# Variants of a nanobody against a Fis family transcriptional regulator

Target, a Fis family transcriptional regulator from Gammaproteobacteria (possibly one domain of it): MKKTDKKHEKAIITALTKVCDQAMETFEGFQWLTHQVDFNDISRSIKVTCVFETRAQVSHFIGSPTGGEKRKEMSRLIQSELKPLGIQLQDSFKQIKFDSEEACLEEHQGKWNHRLGNL

Starting nanobody, numbered sequentially rather than by an antibody scheme: DVQLVESGGGLVQPGGSLRLSCAASGFTLNRYLNGWFRQAPGKEREFIGAITAGSTYPFYAVSEKGRFTISRDNSKNTLYLQMNSLRPEDTAVYYCAAGNSFQRDEDKFEYWGQGTLVTVSS

Predicted structure:
Amino acid sequence: MKKTDKKHEKAIITALTKVCDQAMETFEGFQWLTHQVDFNDISRSIKVTCVFETRAQVSHFIGSPTGGEKRKEMSRLIQSELKPLGIQLQDSFKQIKFDSEEACLEEHQGKWNHRLGNL
Amino acid sequence: DVQLVESGGGLVQPGGSLRLSCAASGFTLNRYLNGWFRQAPGKEREFIGAITAGSTYPFYAVSEKGRFTISRDNSKNTLYLQMNSLRPEDTAVYYCAAGNSFQRDEDKFEYWGQGTLVTVSS
Repeated sequence: MKKTDKKHEKAIITALTKVCDQAMETFEGFQWLTHQVDFNDISRSIKVTCVFETRAQVSHFIGSPTGGEKRKEMSRLIQSELKPLGIQLQDSFKQIKFDSEEACLEEHQGKWNHRLGNL
Repeated sequence: DVQLVESGGGLVQPGGSLRLSCAASGFTLNRYLNGWFRQAPGKEREFIGAITAGSTYPFYAVSEKGRFTISRDNSKNTLYLQMNSLRPEDTAVYYCAAGNSFQRDEDKFEYWGQGTLVTVSS
């Protein structure tokens, strides 16, 4: 990883840590988040996965009328923290994903590397 | 020299409590993802929980919900694992680790302690 890529990744980590801390206070069941990025094209490649405890929590978060507003709020929070870094998501629906520890445990034996895969 | 040193392990009766410590030297824990793992005899190492860089909010493996608490004291550069209501199946070597990623898989951690043994037995 190039020296400039390390600087960019540190900035992304700092921004997403703020998102993580706010999400823990705001959204029931939220546990943690992670990102994947290709430093050759950050805005097009960055993918943020928001992880909840259970499958049901994810379903309620994205699948109900009130969950639709929460999904939009999380998306706005992520985009607002990335924007000062010059990162503007090209397709937030595809670049912001929601998942659960329960699903990873059941489908990938708790191995997030396997579940997330490569970009 | 980068080093993580676990302490606080030992023999404890079922239902008891232990607090494990992980003292870091040569780097600042709060700038990294910090996690606890354990390895029981004959099993693969498993994730217990972690706290991200700069965060005050730890997260945990689903199976460890409610019994274990992770905290970090930045003034002492030390990570803690408070374990309550201990069971014989909690017997394992406990490891602390630090890495640059938010992902909790063990291959994302660059620095590892030597481990401290916890034995839960009557």

All structures and binding outcomes here are computed predictions, not measurements.

## CDR2 and CDR3 along the target's helix and strand

Q: In the starting design, our first baseline, binder S55 in CDR2 hydrogen-bonds to D21 on a target helix. Would predicted binding be better or worse after S55→N?

A: Worse, so the baseline stays. The variant cannot be placed reliably on the target. Asparagine can also donate a hydrogen bond, but it is longer than serine and may not fit so close to D21.

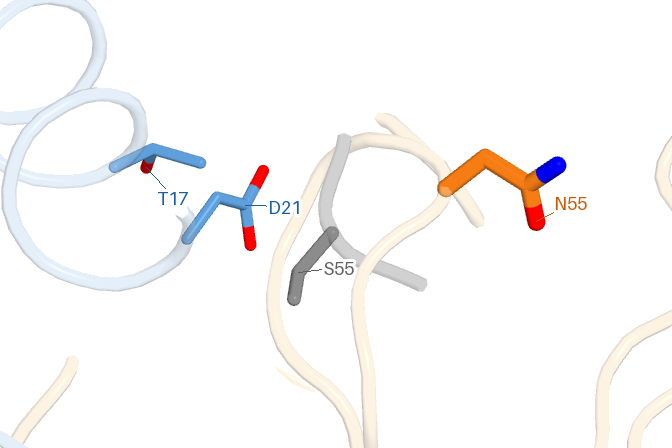
S55→N overlaid on the baseline pose, with the old side chain in gray, the new one in orange, and target T17 and D21 in blue. Each close-up shows one of several predicted models, with close polar atoms joined by dashes; the discussion ignores those that don't recur across predictions.

Q: Binder T52 grazes target T17, Y57 lies against D21, M24 and E25 with a hydrogen bond to E25, and F59 rests on Q31 and W32. In CDR3, F102 covers target I13, L16, T17, L33 and T34. Weaker or stronger in the model: the binder with T52→F/Y57→N/F59→Y/F102→T?

A: Stronger, and this variant becomes the baseline. F52 packs against target C20 and W32, N57 hydrogen-bonds to D21 while touching M24, and Y59 stays on W32. T102 contacts target I13 and T34, hydrogen-bonding to the latter. The new ring at 52 may fill a hydrophobic space between helix and strand while smaller polar residues settle around it, but no single mutation can be credited.

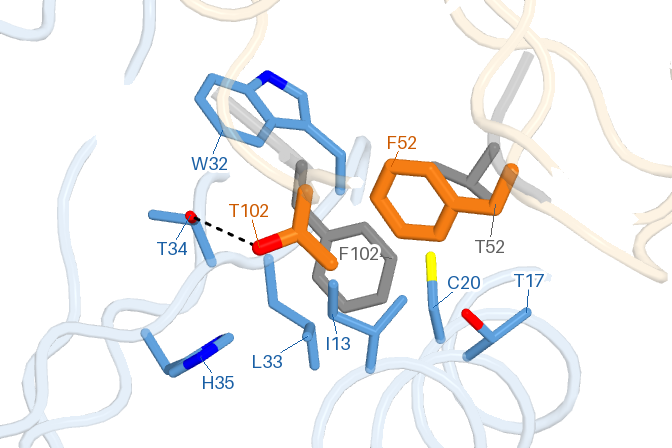
F102→T and T52→F among target I13, T17, C20, W32, L33 and T34.

Q: Binder N57 and T102 make the contacts just described, while P58 only brushes target M24 and S101 brushes I13. A colleague expects N57→R/P58→Y/S101→L/T102→L to bind more poorly than the baseline. Does the prediction agree?

A: Yes, and by a wide margin. No dependable complex emerges. All four side chains grow, and leucine cannot reproduce the hydroxyl chemistry of T102, so crowding and lost hydrogen bonds are both plausible causes.

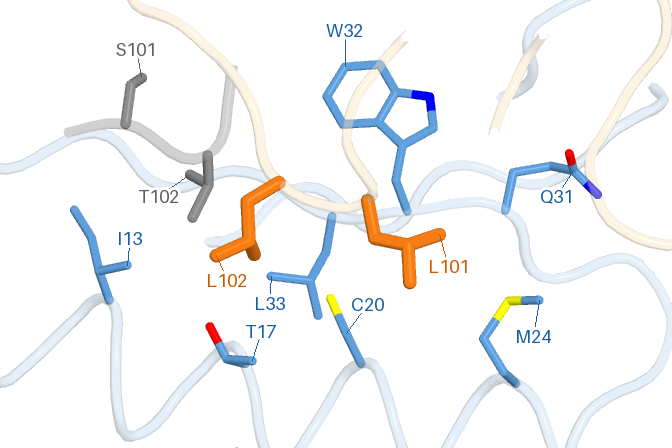
T102→L and S101→L, shown with target I13, T17, C20, W32 and L33.

Q: Binder G54 and S101 have marginal contact with target D21 and I13, respectively. Q103 leans on target L116, and D105 sits against W112 and N113, hydrogen-bonding to their backbone. If we swap in G54→H/S101→Y/Q103→K/D105→E, does the modelled binder hold on any differently?

A: Yes, it is predicted to lose much of its hold, and its position becomes uncertain. Glutamate keeps the charge at 105 but may overshoot the backbone groups that aspartate reaches. The added bulk at 54 and 101 could matter just as much.

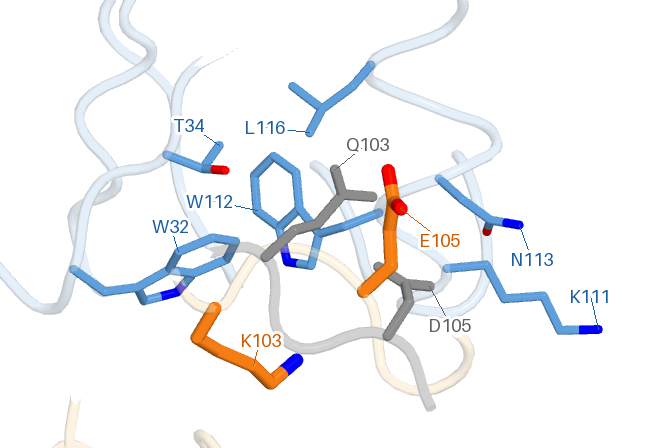
Q103→K and D105→E near target T34, W112, N113 and L116.

Q: Binder S55 still hydrogen-bonds to target D21. Would the binder be expected to bind better or worse after S55→F?

A: Far worse, with no trustworthy placement. Phenylalanine removes the hydroxyl and puts a large nonpolar ring beside a carboxylate. Together with the asparagine result, this suggests that the site suits a small hydrogen-bond donor.

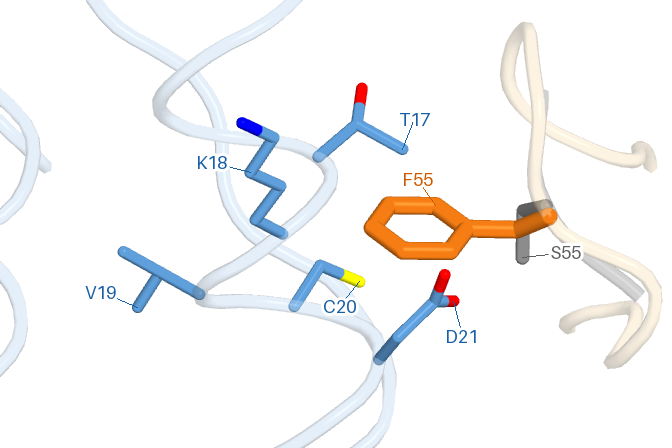
S55→F overlaid on the baseline pose, beside target residues T17 through D21.

## Charged side chains and their neighbours

Q: Binder R31 in CDR1 lies near the like-charged target K10, F52 contacts C20 and W32, and Y59 also touches W32. Binder R104 rests on target W32 and W112, forms a salt bridge with E101 and hydrogen-bonds to the G110 backbone. Is predicted binding weaker or stronger with R31→W/F52→E/Y59→T/R104→K?

A: Much weaker, and the new contacts cannot be read with confidence. Any relief of repulsion at K10 is presumably outweighed by removing the rings around W32, placing a charge in a hydrophobic site, or losing arginine's hydrogen-bonding geometry.

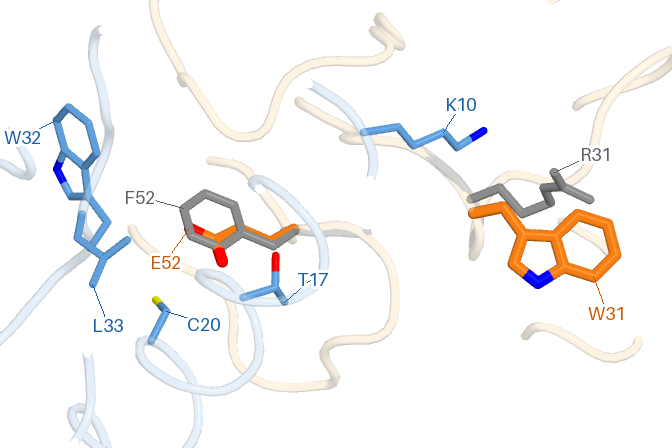
R31→W and F52→E overlaid on the baseline pose, with target K10, C20 and W32.

Q: R104→V changes only the binder arginine that links target W32, W112, E101 and G110. Is it true that this variant is predicted to bind more poorly than the baseline?

A: Yes, far more poorly, and it finds no convincing pose. Valine is short and uncharged, so it can supply neither the salt bridge nor a side-chain hydrogen bond. R104 probably serves as an anchor through both its reach and its charge.

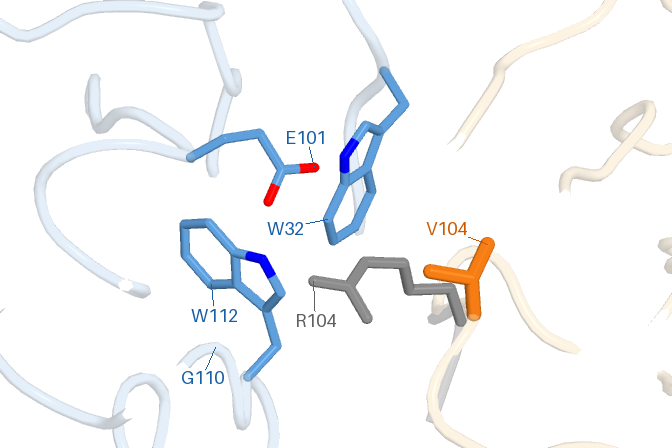
R104→V with target W32, E101, G110 and W112.

Q: Binder R31 remains near target K10, T56 skims D21, N57 bonds to D21 and touches M24, and S101 skims I13. Does R31→E/T56→Y/N57→H/S101→R change the computed hold on the target?

A: Yes, it weakens greatly, leaving the arrangement of the complex unclear. Glutamate near a lysine looks attractive on paper, but larger residues at 56 and 101, or a disturbed bond from 57 to D21, could overwhelm any gain. The charge reversal cannot be judged separately.

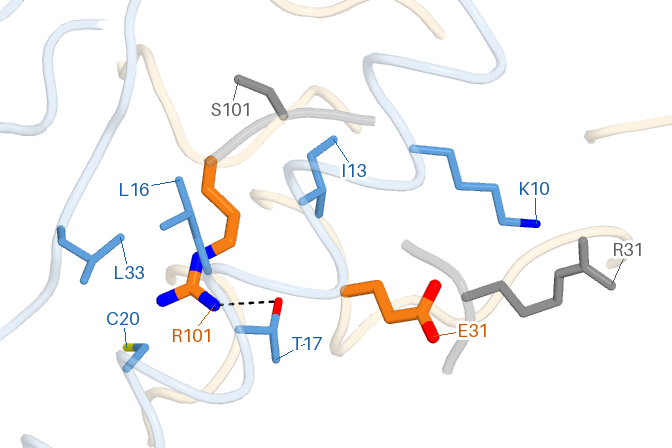
S101→R and R31→E beside target K10, I13, L16 and T17.

## The end of CDR2 and the patch around target N113

Q: Binder P58 makes only glancing contact with target M24. Would modelled binding be better or worse after P58→T?

A: Better, and T58 is carried into the baseline. Threonine hardly touches M24 either, so the contacts do not explain the gain. Replacing proline may relax the backbone between binder residues 57 and 59, which both contact the target.

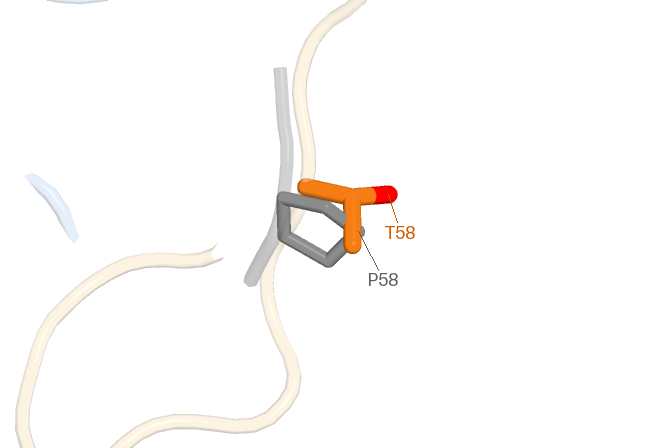
P58→T, with no target residue close enough to be drawn.

Q: In this baseline, binder D105 lies against target W112 and N113 and hydrogen-bonds to both the backbone and side chain of N113. Weaker or stronger, by prediction: the binder with D105→F?

A: Far weaker, with no well-defined pose. A ring might seem a good partner for W112, but phenylalanine cannot accept the hydrogen bonds that aspartate does. This spot appears to need a compact polar group more than extra hydrophobic surface.

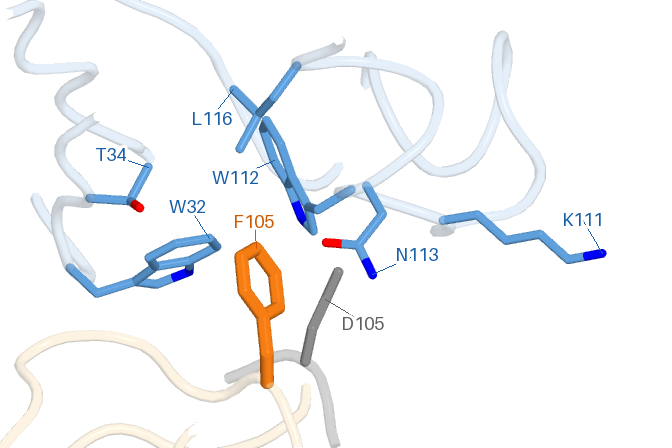
D105→F near target K111, W112, N113 and L116.

Q: Binder Y59 rests against target Q31 and W32. A colleague thinks Y59→F will bind more poorly than the baseline. Does the model bear that out?

A: No, predicted binding is stronger, so the baseline returns to the phenylalanine of the starting design. F59 touches the same residues. Elsewhere, binder T102 gains packing with target L16 and L33, while binder Q103 and D107 lose hydrogen bonds to N113. The tyrosine hydroxyl may have been costly to bury, or its removal may let the binder seat a little differently.

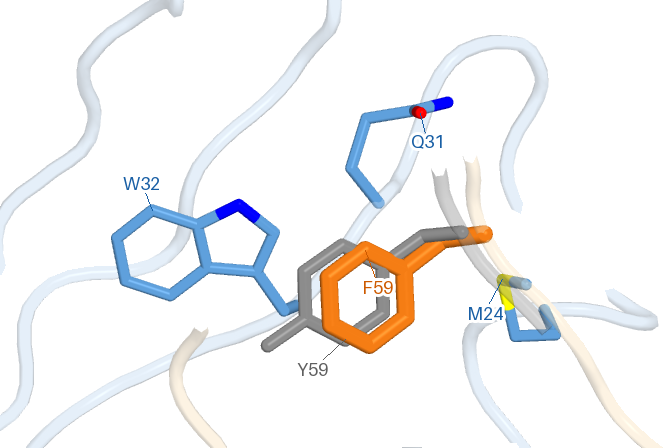
Y59→F beside target M24, Q31 and W32.

## The surface around target C20 and W32

Q: Binder S55 bonds to target D21, F59 contacts Q31 and W32, and S101 just reaches I13. T102 now nestles among target L16, T17, C20 and L33, hydrogen-bonding to the L33 backbone. If we swap in S55→A/F59→H/S101→R/T102→L, is the binder expected to hold on differently?

A: Yes, its predicted grip is much poorer, and no reliable geometry is available. The mutations strip the hydroxyls from 55 and 102, make the ring at 59 more polar and add a long charged residue at 101. Any of these could contribute.

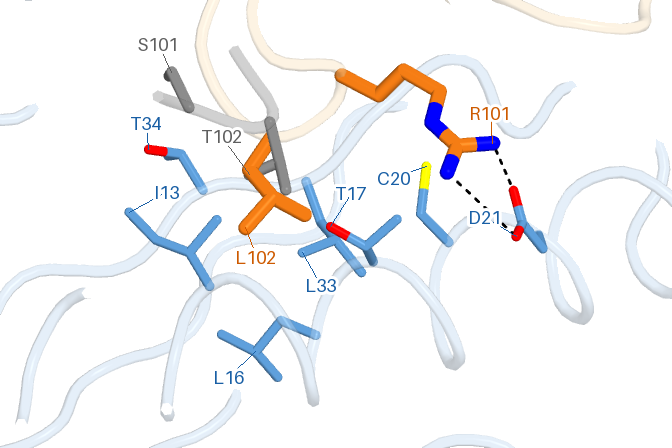
T102→L and S101→R with target I13, L16, T17, C20 and L33.

Q: Binder F52 now packs against target C20, M24 and W32. S55 bonds to target D21, T58 grazes M24, and F59 lies on Q31 and W32. Would computed binding be better or worse after F52→Y/S55→N/T58→V/F59→Q?

A: Much worse, and the model cannot settle on a pose. S55→N was already unfavorable alone in the starting design, and glutamine at 59 removes an aromatic partner of W32. Several penalties may be adding up.

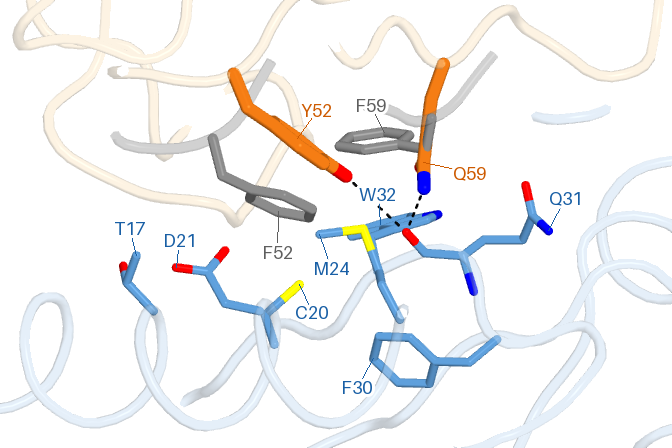
F52→Y and F59→Q among target C20, M24, Q31 and W32.

Q: Binder N57 engages target D21 and M24, F59 covers Q31 and W32, and T102 fits among L16, T17, C20 and L33. Q103 now contacts target W32 and T34, with a hydrogen bond to T34. Should we expect weaker or stronger binding with N57→Y/F59→K/T102→W/Q103→Y?

A: Far weaker in the prediction, with contacts too uncertain to describe. The starting design accommodated rings at 57 and 102, but it had a small threonine at 52. With F52 already against target C20, tryptophan at 102 may lack room, though the other mutations could also be responsible.

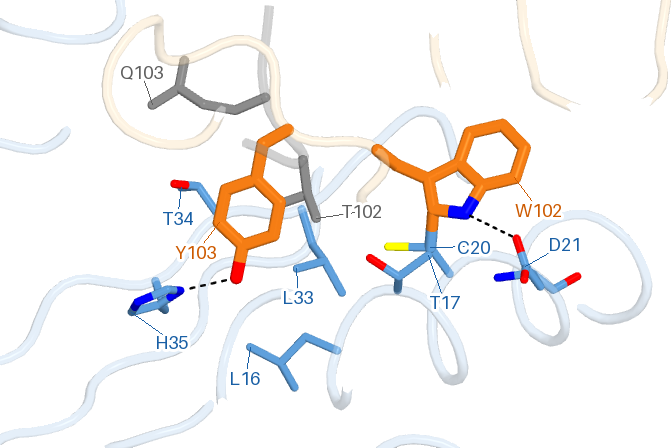
T102→W and Q103→Y near target L16, T17, C20, L33 and T34.

Q: F52→Y alone adds a hydroxyl to the binder ring that touches target C20, M24 and W32. Is it true, as a colleague suspects, that modelled binding falls below the baseline?

A: Yes, far below. Y52 keeps those packing partners and even adds a hydrogen bond to the target Q31 backbone, so the contacts alone do not account for the drop. Perhaps dehydrating the hydroxyl and fitting it into a tight nonpolar site costs more than the bond returns.

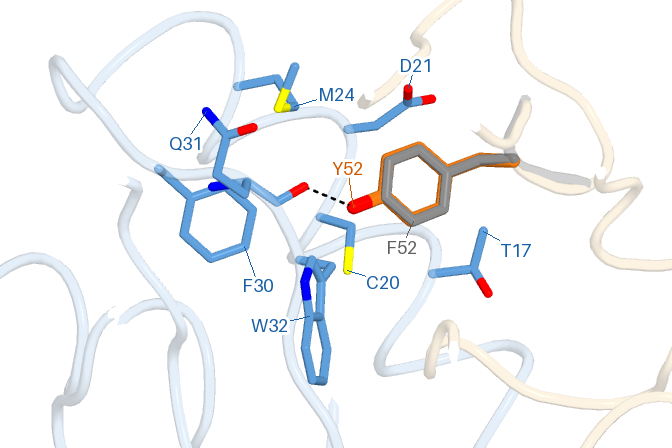
F52→Y surrounded by target C20, M24, F30, Q31 and W32.

## The helix face at target I13 and T17

Q: Binder A53 in CDR2 lightly touches target T17. If we swap in A53→Q, does the predicted hold change?

A: Yes, it weakens, and the baseline keeps alanine. Q53 hydrogen-bonds to target T14 and packs against T17, and binder R31 gains a backbone hydrogen bond with target K10. However, F52 loses contact with target M24. The longer side chain may shift CDR2, trading valuable hydrophobic packing for less useful polar contacts.

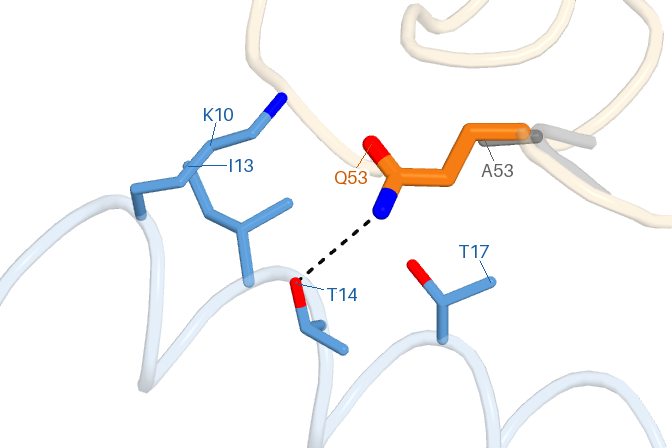
A53→Q beside target K10, I13, T14 and T17.

Q: Binder N100 in CDR3 lies against target I13. Would predicted binding be better or worse after N100→G?

A: Far worse, without a credible pose, so N100 stays. Glycine removes the side chain that met I13 and adds flexibility, which may unsettle the loop carrying binder residues 102 to 105.

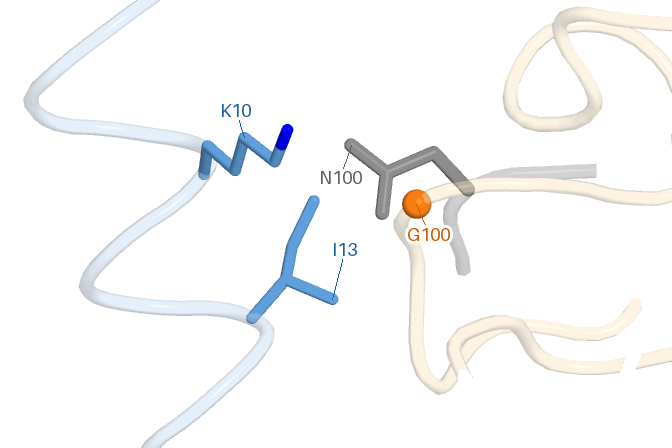
N100→G with target K10 and I13.

## The whole interface

The best design carries T52→F/Y57→N/P58→T/F102→T and is predicted to bind far better than the start.

Its sequence: DVQLVESGGGLVQPGGSLRLSCAASGFTLNRYLNGWFRQAPGKEREFIGAIFAGSTNTFYAVSEKGRFTISRDNSKNTLYLQMNSLRPEDTAVYYCAAGNSTQRDEDKFEYWGQGTLVTVSS

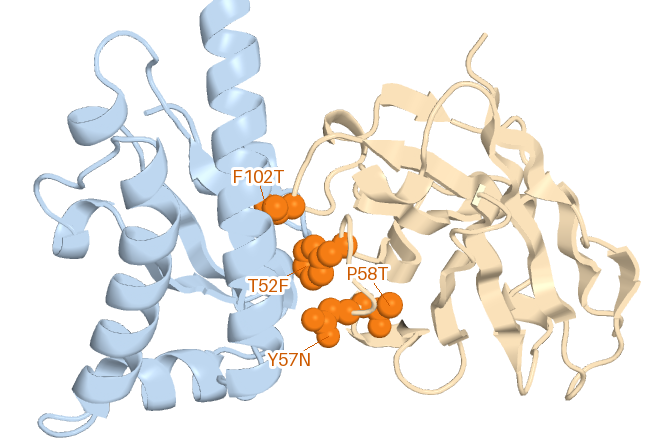
The final complex, with the target in pale blue, the binder in pale orange and the side chains that differ from the start as orange spheres.

In CDR2, the predictions favor phenylalanine over tyrosine at both 52, against target C20, M24 and W32, and 59, against Q31 and W32. Target D21 is served by compact hydrogen-bond donors, S55 and N57. Alanine is preferred to glutamine at 53, and threonine to proline at 58.

In CDR3, they favor N100 against target I13, a long cationic R104 reaching E101 and G110, and a short acidic D105 at N113. T102 and Q103 add packing and hydrogen bonds along the target strand, although neither they nor N57 were varied alone. Framework E44 and K65, never varied, form modelled salt bridges with target K111 and E53.

The predictions disfavor extra bulk at 55, glycine at 100 and hydrophobic replacements at 104 or 105. Every variant that enlarged 101 or T102 also fared poorly, though always alongside other mutations. Above all, they favor preserving the nonpolar fit around target C20, M24 and W32 over adding hydrogen bonds that may disturb it.